Interviewer: The target is a helix-turn-helix transcriptional regulator from Lachnospiraceae, possibly just one domain of it: MRLIAIANLTNDVYRDELPDSYMHALLYHIASLLQEMPIPLSHHKFYPAFSKIRLEILNSPQMDWSVDSMADSVNLSPSYFQHLYKEFFGIPCMREVILARLRLAKFYLSTTDQSIQSLAALCGYESDLHFMKQFKKNMNMTPSQYRASCR

The starting design is a 91-residue minibinder: GSVKEFLERYEDEFIEISEEEFEFQLNQEVVKNAQKWEFSFKDDDGNPVKIKVALAPDGQLFIFIFRKGKIKIKIFSREEAEELVKEFLSQ

Predicted complex (target, then binder):
């Protein structure tokens, strides 16, 4: 809608009423448009609880993370939890756990002399074979090669 | 509500910008795709005032005030725009 300058075109008795009327019409139109817009994802009722879970993953990736336990904490099905997590943050929740664990592993590899087996456990892996395979898949080198490159 | 009350309520929240900054704002992709309105009136002292409004697709509301040769802007978040609409229309 194009509401052009009518109040400025005349010296009539409605001078004060015309601008107010245009502002009302404009804001009614804006109200209608805002109602038709998708709700921003950050306003979703679950967004605060999901953000808290995400922060916990990023701060403590070594914990025992599972889709089932995370979904239970917000009273959602695992399938719906996974969908909504990806919608909110653009990444599957278990992928985020993996990347956060590998970030923690890189920290230990560069700052300590702990064995690869000990490191895997500290990063939340039950198997050092699984840890080494996942590390190499994501880093394109083994944990030992990564440690050597930090020298 | 009224335009006069709107201008008085938000007077300190509007930031003066240059003509170059105004052109930059108009050329932003979100503003280029916005729905736009404008209207003009005279304030109590007889000075011409022009108001340009743009509603971006994400719900941000850009309001430009042209008065006494100066350009002022306020960008309302979607939440602030919803509050503005509610307050203005309820009075």
């Amino acid at each position: 809608m194009r509401l052009i300058a009518i109040a400025n075109l005349t010296n009539d008795v409605y001078r004060d009423e015309l601008p107010d009327s245009y502002m009302h019409a404009l804001l009614y139109h804006i109200a209608s448009l805002l109602q038709e817009m998708p709700i921003p994802l950050s306003h979703h009722k679950f967004y605060p609880a999901f953000s808290k879970i995400r922060l916990e993953i990023l701060n403590s990736p070594q914990m025992d993370w599972s889709v089932d336990s995370m979904a239970d904490s917000v009273n959602l099905s695992p399938s719906y939890f996974q969908h909504l997590y990806k919608e909110f943050f653009g990444i599957p929740c278990m992928r985020e756990v993996i990347l956060a664990r590998l970030r923690l592993a890189k920290f230990y590899l560069s700052t300590t002399d702990q064995s690869i087996q000990s490191l895997a456990a500290l990063c939340g892996y039950e198997s050092d074979l699984h840890f080494m395979k996942q590390f190499k898949k994501n880093m394109n080198m083994t944990p030992s090669q990564y440690r050597a490159s930090c020298r | 509500g009224s335009v006069k009350e709107f201008l008085e309520r938000y007077e300190d929240e509007f930031i003066e910008i240059s003509e170059e900054e105004f052109e930059f704002q108009l050329n932003q992709e979100v503003v280029k795709n916005a729905q736009k309105w404008e209207f003009s009136f005279k304030d109590d002292d007889g000075n011409p005032v022009k108001i340009k409004v743009a509603l971006a697709p994400d719900g941000q509301l850009f309001i430009f005030i042209f008065r006494k040769g100066k350009i002022k802007i306020k960008i309302f978040s979607r939440e602030e725009a919803e509050e503005l609409v509610k307050e203005f229309l309820s009075q």

How does it sit?

Designer: Every structure and binding verdict here is predicted by computation, not measured. The binder covers a largely hydrophobic stretch of target helix. Its strand residues Trp37, Phe39, Val53 and Leu55 lie against target Tyr22, Met23, Leu26, Ile30 and Leu33. From its last helix, Phe88 and Leu89 meet target His24 and Leu27, while Arg78 hydrogen-bonds to the target's backbone. Each variant is compared with the parent, the best design so far.

Interviewer: Verdict on p.Phe41Gln/p.Leu55Met/p.Leu89Ser?

Designer: Predicted to be highly detrimental. In the parent, Phe41 touches target Pro19, Leu55 meets Ile30, Leu33 and Met37, and Leu89 covers His24, Leu27 and Tyr28. The variant finds no reliable placement. Turning two hydrophobic contacts polar may explain that, but no substitution is isolated.

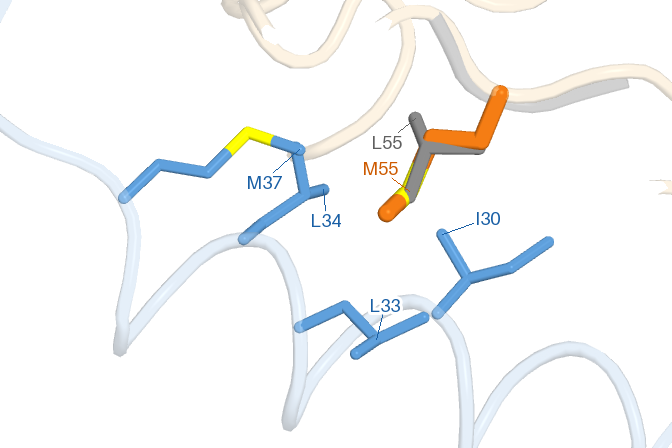
Binder p.Leu55Met, laid onto the parent's pose, with the old side chain gray, the new one orange, and target Ile30, Leu33, Leu34 and Met37 blue. The close-ups each come from a single predicted structure, whose polar contacts are dashed; only those that persist from model to model count as bonds in the text.

Interviewer: Will p.Phe6Asn/p.Gly59Leu/p.Glu79Gln let the binder engage the target more strongly?

Designer: No, much less strongly in the prediction, with no dependable pose. Asparagine replaces a ring resting on target Met23, leucine adds bulk where glycine grazes Leu34 and Met37, and glutamine removes the charge from a hydrogen-bond partner of His43. Any could contribute.

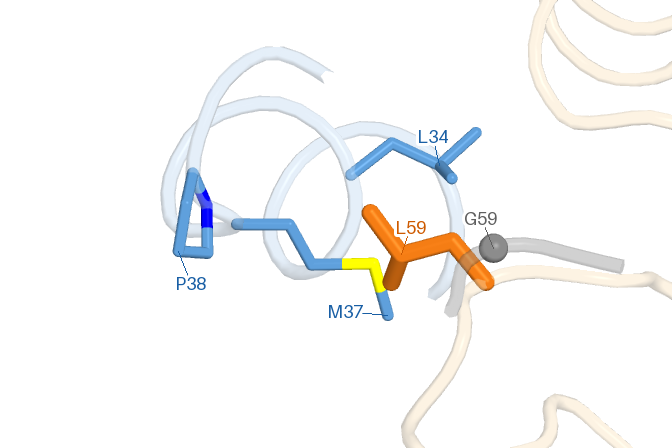
Binder p.Gly59Leu, laid onto the parent's pose, beside target Leu34, Met37 and Pro38.

Interviewer: Give a verdict on p.Glu38Arg/p.Leu55Ile/p.Arg78Tyr: tighter, looser, or same binding?

Designer: Far looser, as modelled, and the placement is uncertain. The parent's Arg78 hydrogen-bonds to the backbone of target Leu34, Met37 and Pro38, an arrangement tyrosine is unlikely to reproduce. The charge reversal near target Leu3 and the altered branching at binder position 55 may also matter.

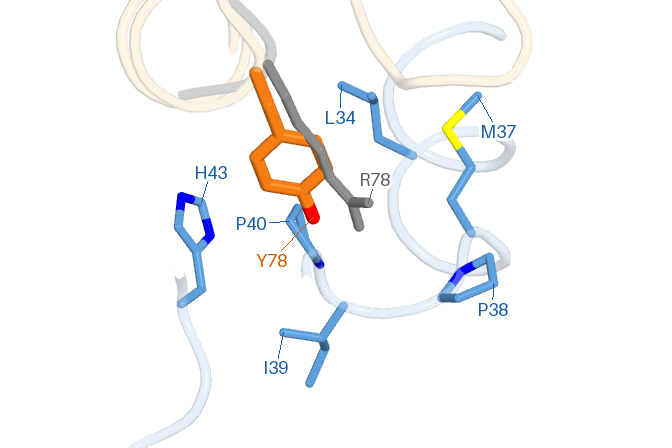
Binder p.Arg78Tyr, laid onto the parent's pose, near target Leu34, Met37, Pro38 and His43.

Interviewer: Does the p.Phe39Thr/p.Ala81Val/p.Glu82Trp variant still hold onto the target as well as before?

Designer: No, it is expected to hold far less well, and no convincing complex emerges. Threonine probably cannot fill the space Phe39 occupies against target Tyr22, Met23 and Leu26. The other substitutions add bulk beside target Leu34, so crowding is also possible.

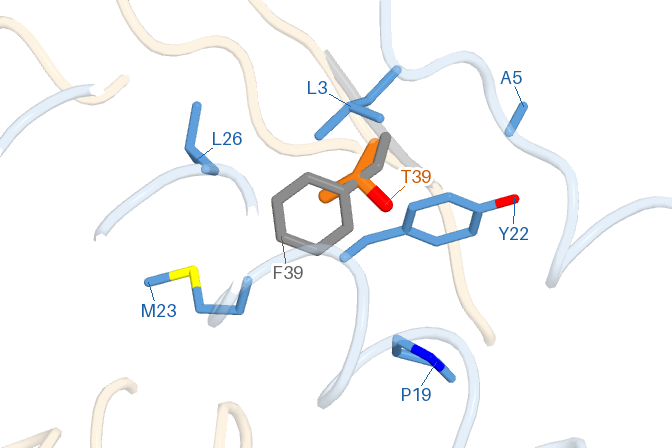
Binder p.Phe39Thr, laid onto the parent's pose, facing target Tyr22, Met23 and Leu26.

Interviewer: What's the verdict on p.Gln25Tyr/p.Lys36Gly/p.Gln60Ile?

Designer: Favourable: predicted binding improves, and this becomes the parent. The pose shifts. Tyr25 and Ile60 reach target Leu55 and Tyr47 respectively, where the glutamines had no lasting contact. Lys36 only brushed target Met1, whereas Gly36 forms backbone hydrogen bonds with Arg2 and Ile4. Binder Lys32 and Ala34 also pair with that end of the target. Backbone pairing and added hydrophobic contact both plausibly help, though the credit cannot be divided.

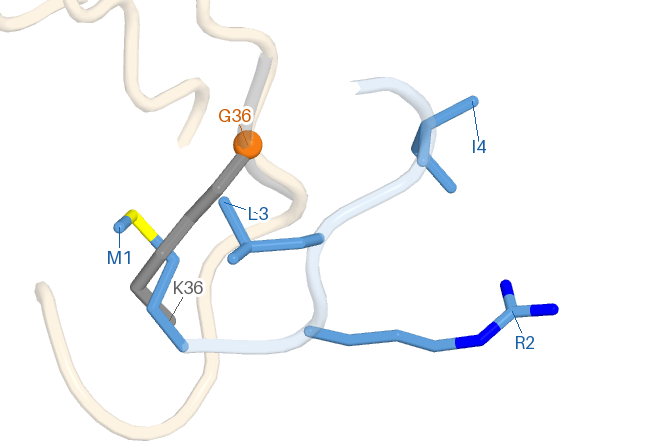
Binder p.Lys36Gly, with the old binder laid onto the new pose, alongside target Met1 to Ile4.

Interviewer: Could p.Phe6Tyr/p.Ser40Asp/p.Phe62Leu weaken the interaction with the target?

Designer: Yes, it likely weakens it greatly, leaving no trustworthy pose. The parent's Ser40 pairs with the backbone of target Ala7 and Leu9, and aspartate generally suits strands poorly. The variant also adds a hydroxyl near target Met23 and removes a ring from against Tyr47, so the cause stays open.

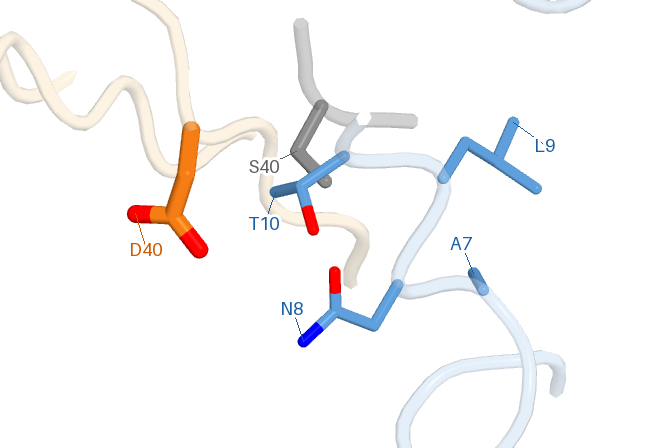
Binder p.Ser40Asp beside target Ala7, Asn8, Leu9 and Thr10.

Interviewer: Verdict on p.Asp58Asn/p.Ala81Thr/p.Glu82Asp?

Designer: Beneficial by prediction, so all three are carried forward. The pose moves again. Thr81 settles against target Leu34, which alanine only skimmed, and Asp82 stays peripheral. Asn58 gives up aspartate's contact with target His44 and lies loosely near Met37 and Glu87. Elsewhere, binder Glu21 gains a salt bridge to target Arg95, while Arg78 loses its hold on Pro38 and Pro40. A snugger fit at Leu34 may help, but so may the repositioning.

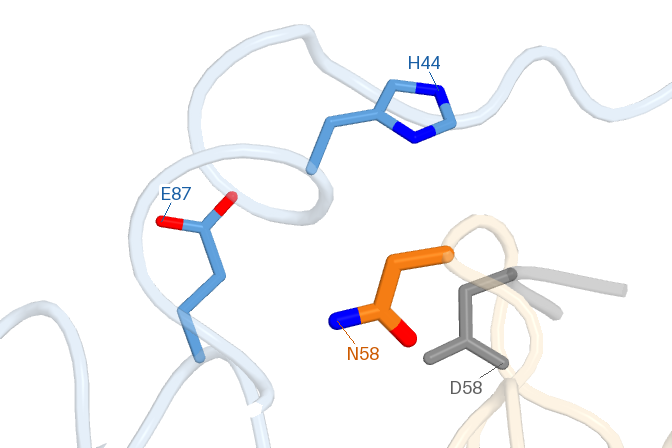
Binder p.Asp58Asn with target His44 and Glu87.

Interviewer: Will p.Asp12Ala/p.Ile75Glu/p.Glu79Met let the binder engage the target more strongly?

Designer: No, modelled engagement is far weaker. All three positions lose their partners: binder Asp12 had a backbone hydrogen bond to target Arg103, Ile75 lay against Ile91, and Glu79 bonded to His43 and touched Tyr47. The bridge to target Arg95 goes too. Placing a charge beside hydrophobic Ile91 is one plausible cost.

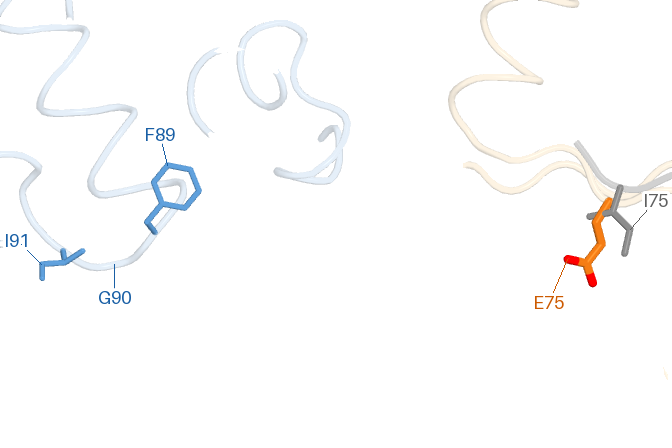
Binder p.Ile75Glu near target Phe89, Gly90 and Ile91.

Interviewer: Give a verdict on p.Glu21Asp: tighter, looser, or same binding?

Designer: Much looser, in the prediction. Aspartate keeps the salt bridge to target Arg95 but loses glutamate's packing against Arg95 and Asn138. Binder Ser77 also loses target Tyr47 and Phe89. Since the charge is unchanged, the side chain's length seems to matter, perhaps by letting distant contacts form together.

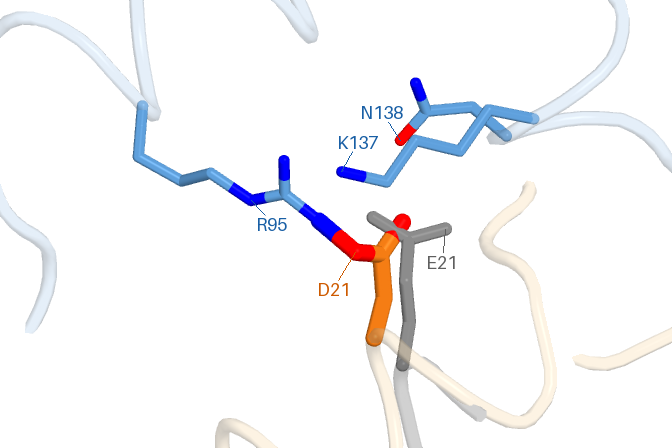
Binder p.Glu21Asp beside target Arg95, Lys137 and Asn138.

Interviewer: Does the p.Leu55Val/p.Pro57Lys/p.Ile60Tyr variant still hold onto the target as well as before?

Designer: No, its predicted hold is much poorer, and it has no well-defined pose. Valine may fall short of target Ile30, Leu33 and Met37, which leucine reaches. Meanwhile, lysine replaces a rigid loop proline near Met37, and tyrosine adds bulk where Ile60 now meets target Gly90. Their effects cannot be separated.

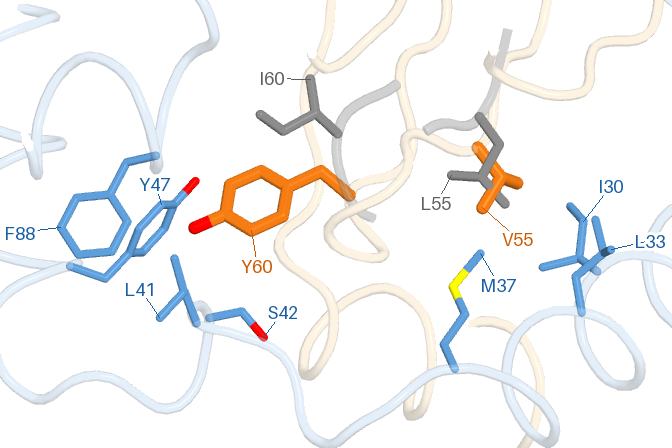
Binder p.Leu55Val/p.Ile60Tyr among target Ile30, Leu33, Met37 and Tyr47.

Interviewer: What's the verdict on p.Ser2Pro/p.Glu13Leu/p.Glu80Phe?

Designer: Very unfavourable, with weaker computed binding. Pro2 touches target Asp20 and His24 but loses serine's backbone hydrogen bond to Asp20; proline has no amide hydrogen to donate. Leu13 drops a faint contact with target Arg103, and Phe80 forfeits the salt bridge to Arg54. The new hydrophobic contact apparently does not repay those losses.

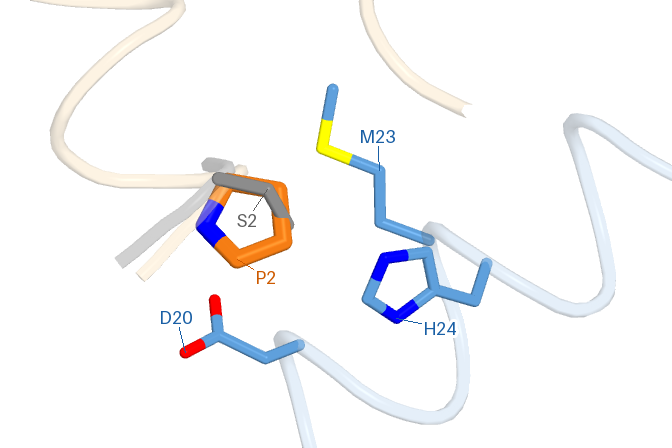
Binder p.Ser2Pro against target Asp20, Met23 and His24.

Interviewer: Could p.Gln35Leu weaken the interaction with the target?

Designer: Unlikely; it should stay similar, and the parent is kept. On the binder's first strand, leucine preserves glutamine's contacts with target Ile4 and Leu33 and adds Arg2. Either side chain seems to supply enough nonpolar surface here.

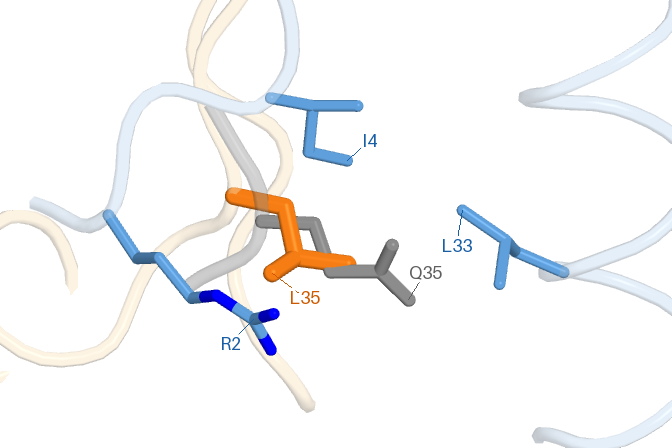
Binder p.Gln35Leu with target Arg2, Ile4 and Leu33.

Interviewer: Verdict on p.Glu38Asp/p.Glu80Met/p.Asp82Thr?

Designer: Strongly detrimental, as predicted, with no credible placement. The parent's Glu38 pairs with the backbone of target Ala5 and Ala7, which aspartate might unsettle. Methionine cannot keep Glu80's salt bridge to target Arg54. Asp82 only grazes target Leu34 and Ile39, though its replacement cannot be cleared either.

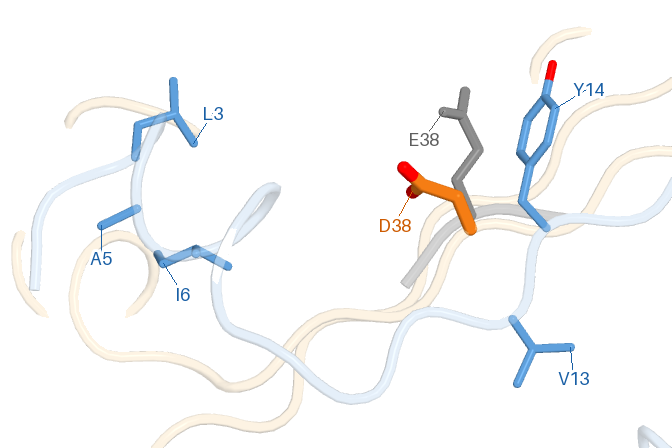
Binder p.Glu38Asp near target Leu3, Ala5 and Ile6.

Interviewer: Will p.Glu16Gln/p.Gln35Leu/p.Leu84Asn let the binder engage the target more strongly?

Designer: No, far less strongly, according to the model. Gln16 keeps its contact with target Met139 and adds a hydrogen bond to that residue's backbone. But Leu35 touches only target Leu33, Asn84 loses a slight contact with Leu27, and binder Ser77 and Arg78 shed hydrogen bonds. Because p.Gln35Leu alone is neutral, suspicion falls on the other substitutions or the combination.

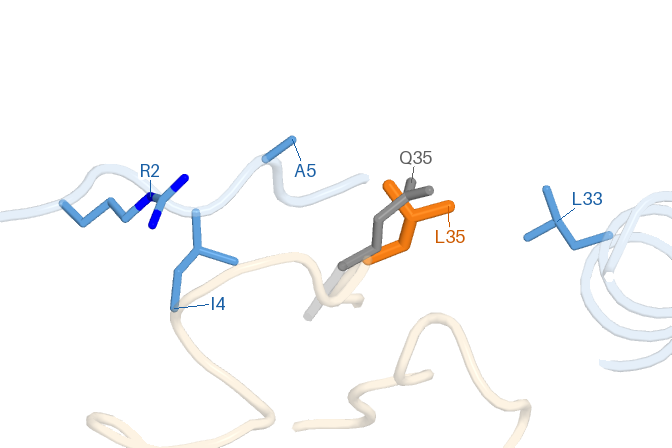
Binder p.Gln35Leu near target Arg2, Ile4, Ala5 and Leu33.

Interviewer: Give a verdict on p.Arg78Asn: tighter, looser, or same binding?

Designer: Predicted to be looser. Arginine hydrogen-bonds to the backbone of target Leu34 and Met37 and lies against Leu34 and Ile39. Asparagine merely brushes target Pro40, Leu41 and Ser42, and neighbouring binder Ser77 and Glu79 lose hydrogen bonds. Arginine's reach and multiple donors probably anchor this end of the helix.

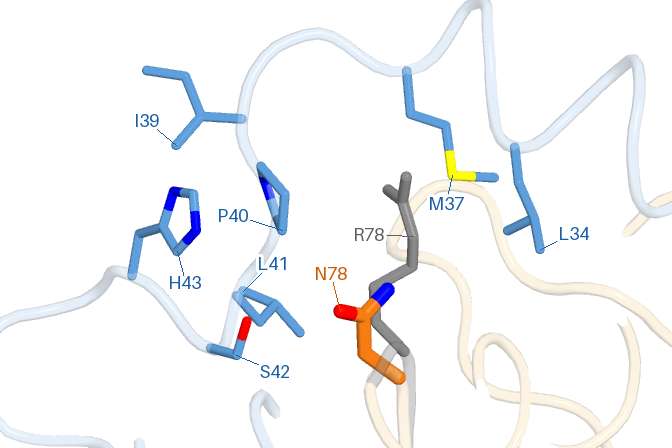
Binder p.Arg78Asn beside target Leu34, Met37 and Ile39 to His43.

Interviewer: Does the p.Ile73Phe variant still hold onto the target as well as before?

Designer: Yes, and even better in the prediction, so it becomes the parent. Neither side chain, on the binder's fourth strand, steadily touches the target, so direct contact does not explain the gain. Hydrogen bonds appear from binder Glu16, Glu20 and Ile75 to target Lys106, Asn140 and Arg54 respectively, while Ser2 and Ile15 lose contact with target Asp20 and Leu99. The ring may adjust the binder's own packing.

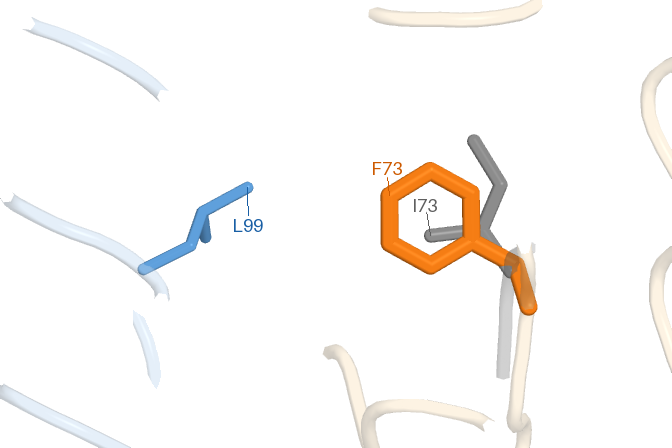
Binder p.Ile73Phe with target Leu99.

Interviewer: Which design is best overall?

Designer: That one, with a confidently modelled interface and far better predicted binding than the start. It carries p.Gln25Tyr/p.Lys36Gly/p.Asp58Asn/p.Gln60Ile/p.Ile73Phe/p.Ala81Thr/p.Glu82Asp and reads: GSVKEFLERYEDEFIEISEEEFEFYLNQEVVKNAQGWEFSFKDDDGNPVKIKVALAPNGILFIFIFRKGKIKFKIFSREETDELVKEFLSQ

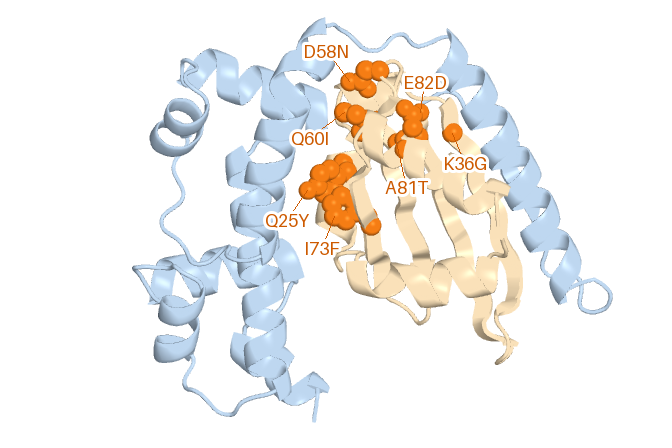
The whole final complex, with the target pale blue, the binder pale orange, and side chains that differ from the start as orange spheres.

Interviewer: What does this target want from a binder?

Designer: The predictions favor large hydrophobic side chains over the target's helical face from Pro19 to Leu34, supplied by binder Phe6, Trp37, Phe39, Phe41, Leu55, Phe88 and Leu89. They also favor backbone pairing with target Met1 to Leu9, through binder Lys32, Ala34, Gly36, Glu38 and Ser40. Position 35 accepts glutamine or leucine, and phenylalanine beats isoleucine at 73, apparently indirectly.

Around that core, long charged side chains do well: Arg78 reaching the backbone of target Leu34 and Met37, Glu21 meeting Arg95, and probably Glu79 and Glu80 meeting His43 and Arg54. Avoid shortening Glu21 or Arg78, which costs predicted binding even as a single substitution. With less certainty, since these changes come in groups, avoid small or polar residues on the hydrophobic face, aspartate in the pairing strand, and hydrophobic replacements for salt-bridging residues.